Biochemist: The target is a dATP/dGTP diphosphohydrolase MazZ domain-containing protein: MKQEFYDLAKKIADWHTVTFKDADKAGQLLKLDEEFDEWRAETADPEKQITELADCFIVAAALWFRFEAAIGMFTCKAIVKHCADADGELYDAIQKKMTINFNRSWKKQANGSYHH

The starting nanobody, numbered sequentially, is: QVQLQESGGGLVQPGGSLRLSCAASGDFSEHFIPGWYRQAPGHQRELVAVKLTSSFEEYTESVKGRFTISRDNARKMVYLQMNSLKPEDTAVYYCNAIEVRRRGGKAESYDYWGQGTQVTVSS

Predicted structure:
């Protein structure tokens, strides 16, 4: 996996730690399952698929570096590999989503996840 | 509640093949995230392969192109096909499955583990 994705995943996890102080591993795993369901439902539009995979990457990055879960690392690597020649588009989609996320207010839900 | 039981380990020469099987019992479903871990003497248990979705699986670098994870939901089976085995693949291999669910609206996760099966690759 290219160094830029590794650095991006670390930055995402730092943001996640500061933003969602009460988040836990179980909530993050549930969110990952939900984001993959959304990606799976997006079957025909490559641009939308990359956008959904960017959501999956953001969730998995926190699993990897904040919660120290090997499945988070494997997930990030699998997503980048899946995008192959379009990994520049994936990187840009993640950056765009992170700009939005930095500027949002977040509320904790009863299931341990957050939303805006 | 899920129980996992591995089989198919053994002694094999370098370059040989083995197929590990993991039989699941209980409420094993497509929502479980199955994986294989291994632990060599003096090393930490490491994730070797995970089946993230029907379309996504990933492997540790040292086994890419040689190992294949698969699952059969109808038979409640998870497999690890191991080809081109090397002495450094010698370890106890553990089947794992992660369950994520809601309880009272709160997310919970559970790891289920088999007892392990020994794989020995000797020259």
């Amino acid at each position: 996996m290219k160094q830029e994705f590794y650095d991006l995943a670390k930055k995402i996890a730092d943001w996640h730690t500061v933003t969602f102080k009460d988040a836990d591993k179980a909530g993050q795993l549930l969110k990952l399952d939900e984001e993959f369901d959304e990606w799976r439902a997006e079957t025909a539009d490559p641009e939308k698929q990359i956008t959904e995979l960017a959501d999956c990457f953001i969730v998995a990055a926190a699993l990897w570096f904040r919660f120290e879960a090997a499945i988070g690392m494997f997930t990030c690597k699998a997503i980048v590999k899946h995008c192959a020649d379009a990994d520049g588009e994936l990187y840009d989609a993640i950056q765009k989503k992170m700009t939005i996320n930095f500027n949002r207010s977040w509320k904790k839900q009863a299931n341990g996840s957050y939303h805006h | 509640q899920v129980q996992l039981q591995e089989s198919g380990g053994g002694l094999v020469q370098p370059g040989g093949s083995l197929r590990l099987s993991c039989a699941a019992s209980g409420d094993f479903s497509e929502h479980f995230i199955p994986g294989w871990y291994r632990q060599a003497p003096g090393h930490q248990r490491e994730l070797v392969a995970v089946k993230l979705t029907s379309s996504f699986e990933e492997y540790t670098e040292s086994v890419k192109g040689r190992f294949t994870i698969s699952r059969d939901n109808a038979r409640k089976m998870v497999y690890l096909q191991m080809n081109s085995l090397k002495p450094e693949d010698t370890a106890v291999y553990y089947c794992n499955a992660i369950e994520v669910r809601r309880r009272g609206g709160k997310a919970e996760s559970y790891d289920y583990w088999g007892q392990g099966t020994q794989v020995t690759v000797s020259s």

Structural biologist: All structures and binding effects here are computed predictions, not measurements.

Biochemist: The binder's A107, in CDR3, touches target A26 and L30 and makes a backbone hydrogen bond with N111. What's the predicted effect of A107Y?

Structural biologist: Strongly negative. No reliable pose emerges, perhaps because tyrosine cannot fit where a methyl group sits.

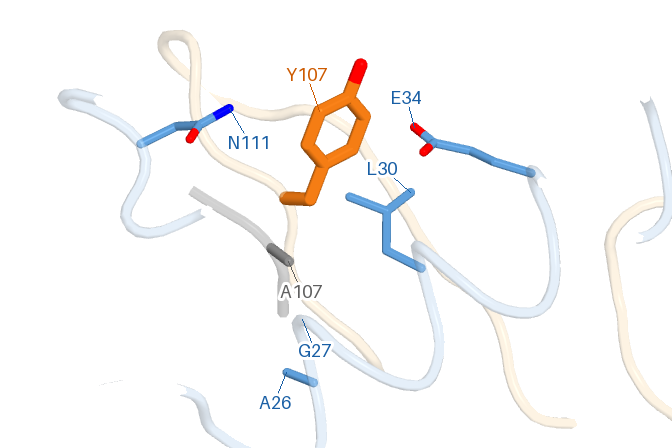
A107Y near target A26, L30 and N111, with the old side chain gray, the new orange and target residues blue. In every panel, a dashed line is a polar contact in that particular model; the text counts only contacts that most of the models share.

Biochemist: Nearby S109 also touches target A26. Is A107L with S109T a gain in affinity?

Structural biologist: No, predicted affinity falls sharply, again without a dependable pose. Crowding is plausible, but either swap could be responsible.

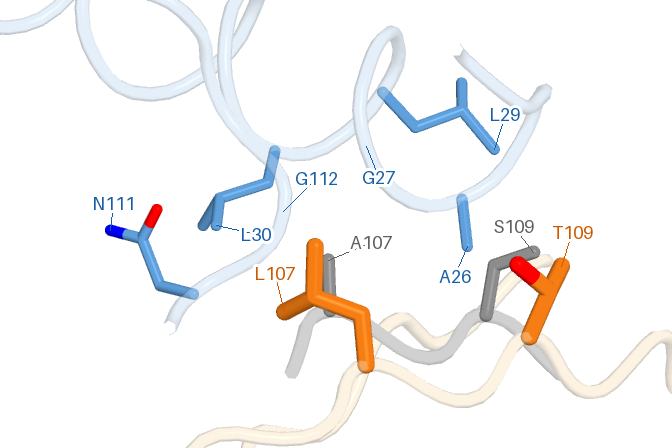
A107L and S109T near target A26, L29 and L30.

Biochemist: H31 in CDR1 has no steady contact, while T53 in CDR2 touches target F36. What do H31K and T53P do together?

Structural biologist: They strengthen predicted binding, giving a new running best. K31 stays unengaged, P53's backbone hydrogen-bonds to target R40, and binder S54 and F56 pick up target F36 and A78, respectively. Neither swap can be credited alone.

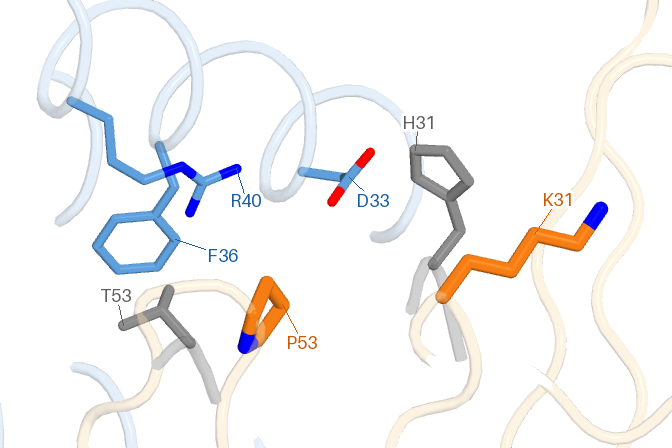
T53P, from the design with H31K, near target D33, F36 and R40.

Biochemist: L52 in CDR2 rests on target I71 and T75. Is binding worse or better with L52P?

Structural biologist: Much worse, by prediction. Proline only grazes I71, and binder E58 loses its salt bridge to target K81. Binder S54 gains hydrogen bonds to target D33, D37 and R40, but these apparently cannot replace what is lost.

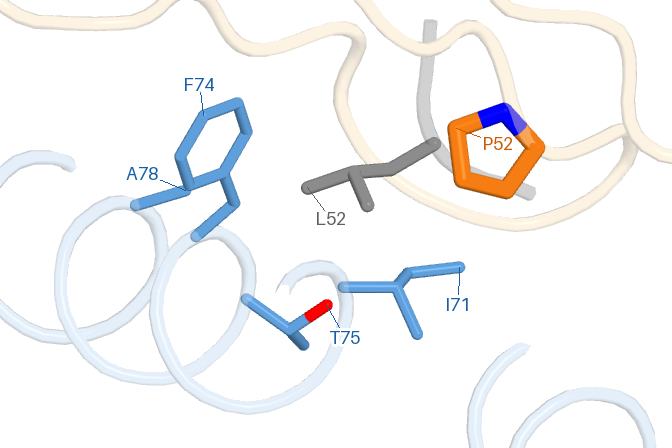
L52P near target I71, F74 and T75.

Biochemist: F56 in CDR2 meets target W39, A78 and H82. Would F56L hold on more firmly?

Structural biologist: Yes, in the model, and it joins the running best. Leucine touches F36, W39 and H82, while binder E57 gains a backbone hydrogen bond to target K81. A smaller hydrophobic side chain may let the loop settle better.

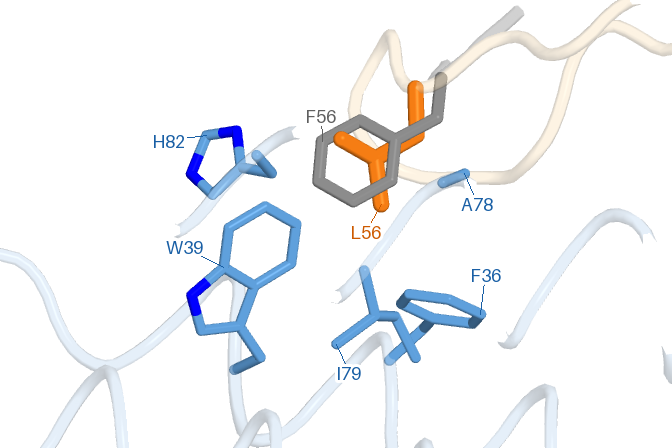
F56L near target F36, W39 and H82.

Biochemist: With leucine against those three residues, what's the predicted effect of L56W?

Structural biologist: Negative. Tryptophan reaches target W39, L53, A78, I79 and H82, but binder E57's hydrogen bond disappears. The large ring may displace its neighbors.

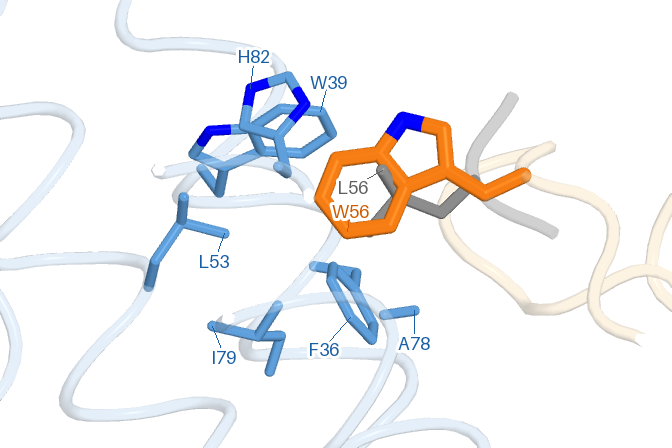
L56W near target W39, L53, I79 and H82.

Biochemist: L56 still meets target F36, W39 and H82, and A107 meets A26 and L30. Does L56V with A107V gain affinity?

Structural biologist: No, computed affinity drops steeply and the pose is uncertain. Valine shortens one side chain and enlarges the other, and either could disturb the fit.

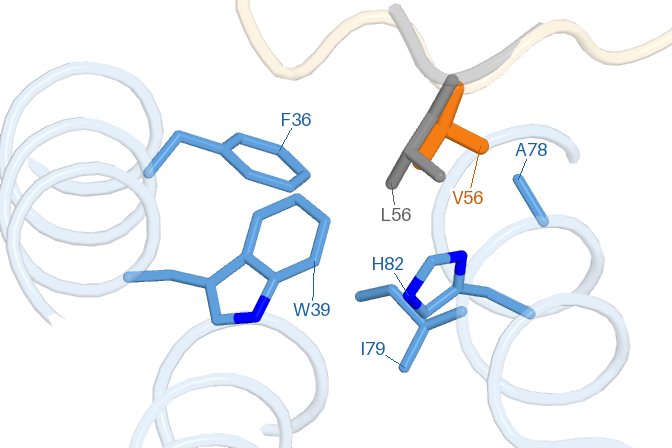
L56V, laid onto the earlier design's pose, near target F36, W39 and H82.

Biochemist: E58 in CDR2 lies against target F74 and K77 and forms a salt bridge with K81. What does E58P do?

Structural biologist: It greatly weakens predicted binding. Proline touches F74 and A78, but the salt bridge and binder E57's hydrogen bond vanish, and binder K64 comes near target K81. Trading attraction for repulsion probably hurts.

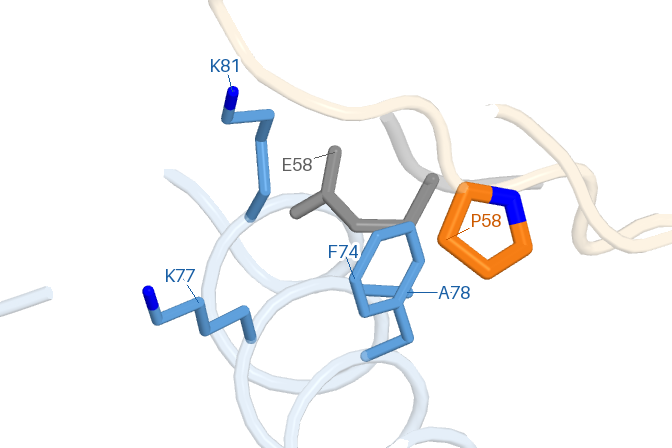
E58P near target F74, A78 and K81.

Biochemist: Beside that salt bridge, binder Y59 brushes target F74. Is E58K with Y59L worse or better?

Structural biologist: Far worse, most likely, with no trustworthy pose predicted. Lysine could repel target K77 and K81, though Y59L may contribute.

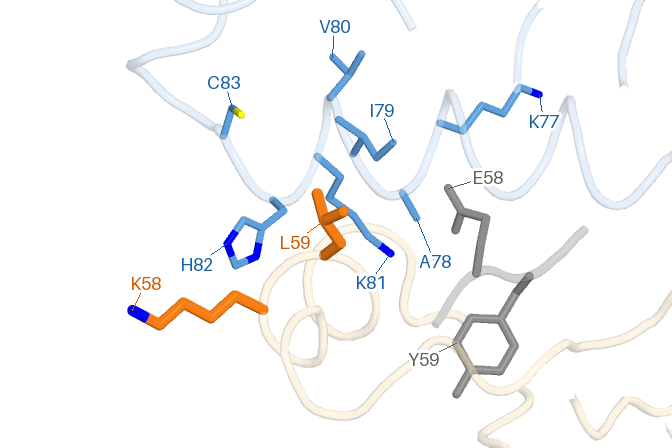
E58K and Y59L, laid onto the earlier design's pose, near target K77, A78 and K81.

Biochemist: R102 in CDR3 forms a salt bridge with target E34. Would R102S bind more firmly?

Structural biologist: No, about as firmly in the prediction, so arginine stays. Serine only skims target L30 and N111, suggesting this bridge contributes little.

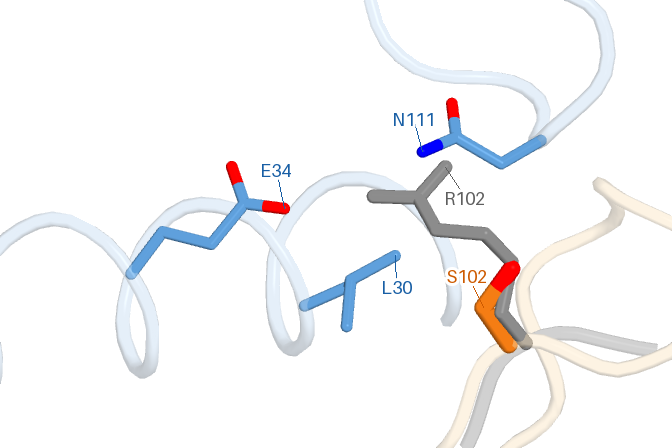
R102S near target L30, E34 and N111.

Biochemist: Back at E58, which contacts target F74, K77 and K81, what's the predicted effect of E58R alone?

Structural biologist: Severely negative, with no convincing pose. Every replacement so far removes the acid and fares badly, suggesting these target lysines favor a negative partner.

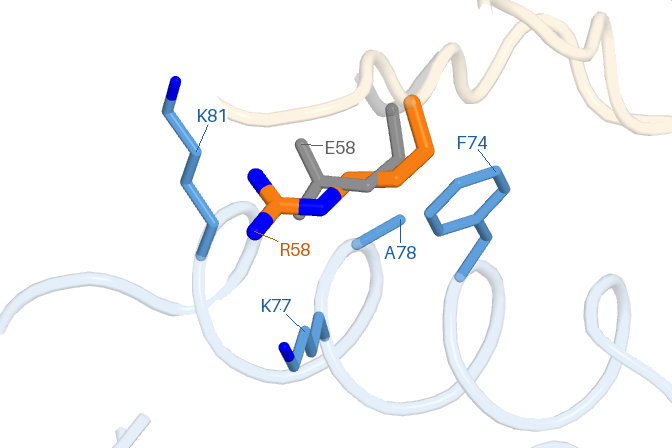
E58R near target F74, K77 and K81.

Biochemist: Is L56I, against target F36, W39 and H82, a gain in affinity?

Structural biologist: No, modelled affinity falls a long way. Isoleucine keeps W39 and H82 but trades F36 for A78, and binder E57's hydrogen bond goes. Since it matches leucine in size, branching next to the backbone may be the problem.

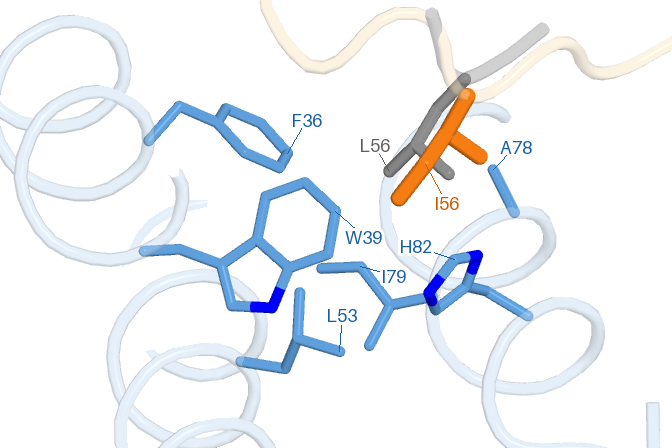
L56I near target F36, W39, A78 and H82.

Biochemist: Y59 grazes target F74, and A107 touches A26 and L30. What do Y59N and A107S do?

Structural biologist: They weaken predicted binding considerably. N59 has no steady contact, S107 keeps only A26, and binder E57's hydrogen bond is lost. Polar serine may suit L30 poorly, but the swaps cannot be separated.

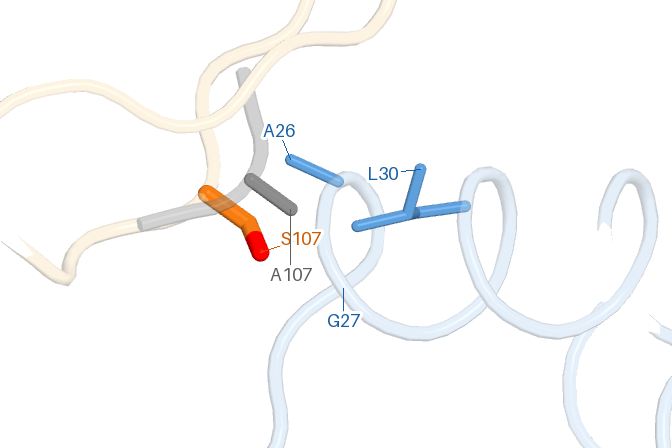
A107S near target A26, G27 and L30.

Biochemist: Binder P53 now touches target F36. Is reverting it, P53T, worse or better?

Structural biologist: Better, the prediction says, and this becomes the running best. Threonine touches both F36 and W39, and binder E58 adds target A78. It may fit that aromatic surface more closely, so proline is unnecessary with L56 present.

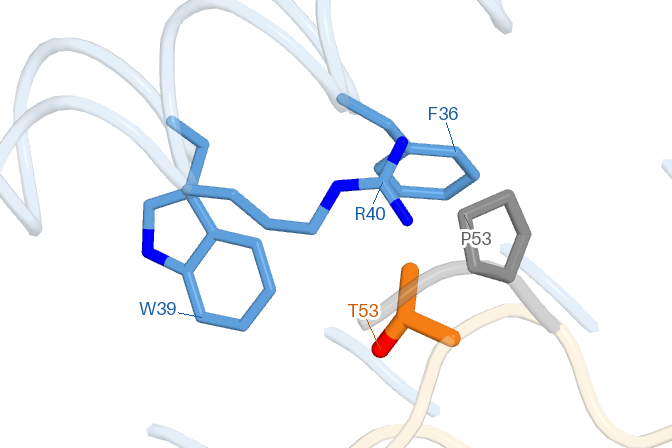
P53T near target F36, W39 and R40.

Biochemist: Would L56H, at the contact with target F36, W39 and H82, grip more firmly?

Structural biologist: No, much less firmly by prediction, and no clear pose forms. Histidine is probably too polar for this largely hydrophobic patch.

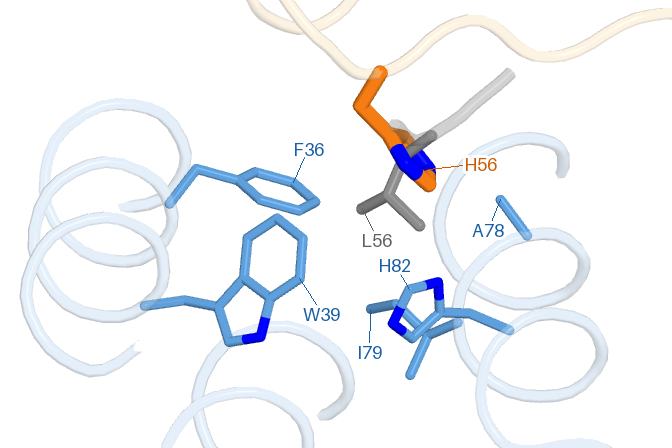
L56H near target F36, W39 and H82.

Biochemist: L52 now touches target F36, I71 and T75, while Y59 brushes F74 and K81. What's the predicted effect of L52P with Y59L?

Structural biologist: Negative. P52 keeps only F36, and L59 just grazes F74. Binder V50 picks up target I71, and L56 adds A78 and I79, apparently without making up the loss.

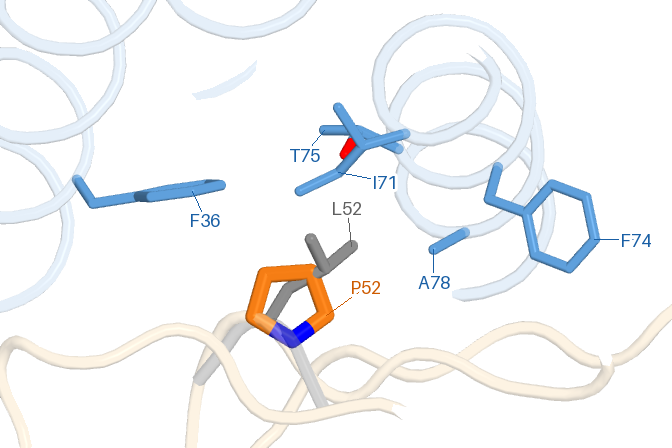
L52P near target F36, I71 and T75.

Biochemist: G104 in CDR3 has no steady contact. Is G104Y a gain in affinity?

Structural biologist: No, predicted affinity is about unchanged, and glycine stays. Tyrosine finds no lasting partner either, which probably explains the tolerance.

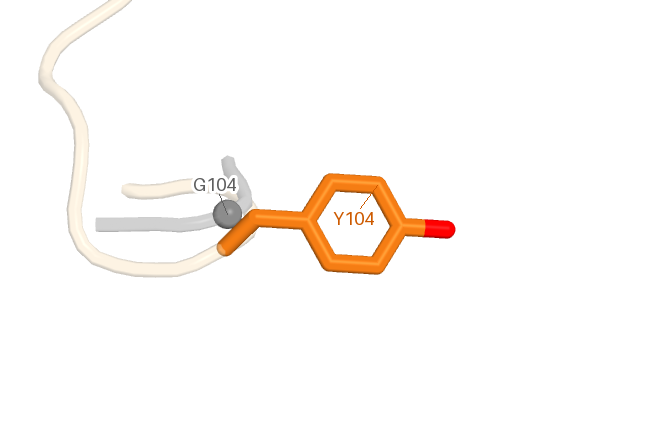
G104Y, with no target residue close enough to be drawn.

Biochemist: What does L52P do alone, where leucine now touches target F36, I71 and T75?

Structural biologist: It weakens predicted binding. Proline again keeps only F36, with the same gains at binder V50 and L56, so the setback doesn't require Y59L. Proline probably lacks leucine's reach and may constrain the backbone.

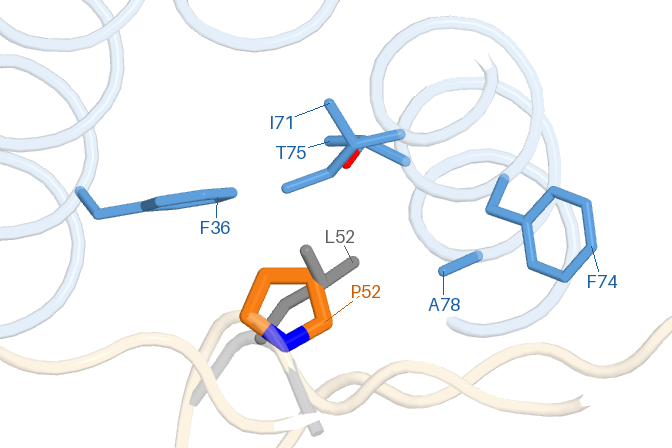
L52P near target F36, I71 and T75.

Biochemist: Which design is best overall?

Structural biologist: The one carrying H31K and F56L, with T53 restored. It has a confident modelled interface and is predicted to bind far better than the start, although contacts reveal no role for K31.

Its sequence is: QVQLQESGGGLVQPGGSLRLSCAASGDFSEKFIPGWYRQAPGHQRELVAVKLTSSLEEYTESVKGRFTISRDNARKMVYLQMNSLKPEDTAVYYCNAIEVRRRGGKAESYDYWGQGTQVTVSS

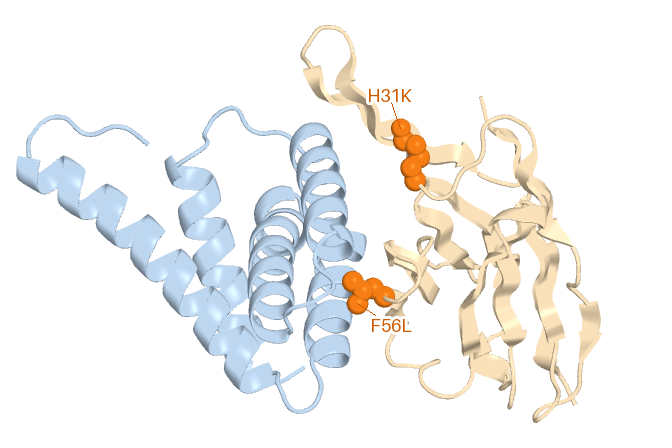
The final complex, with the target pale blue, the binder pale orange and side chains that differ from the start as orange spheres.

Biochemist: So what does this target want from a binder?

Structural biologist: The predictions favor hydrophobic packing on its helices, supported by a well-placed acid. In CDR2, that means leucine at 52 against target F36, I71 and T75, threonine at 53 against F36 and W39, and leucine at 56 against F36, W39 and H82. Glutamate at 58 pairs with target K81, which also hydrogen-bonds to binder E57's backbone. Binder I33, L47 and V50 cover target A70, I71 and F74, though none is varied here.

In CDR3, they favor keeping alanine at 107 against target A26 and L30, with binder V100 and S109 packing nearby. Positions 102 and 104 tolerate the swaps tried. They disfavor proline at 52, proline or positive charge at 58, bulk at 107, and aromatic, polar or beta-branched replacements for leucine at 56.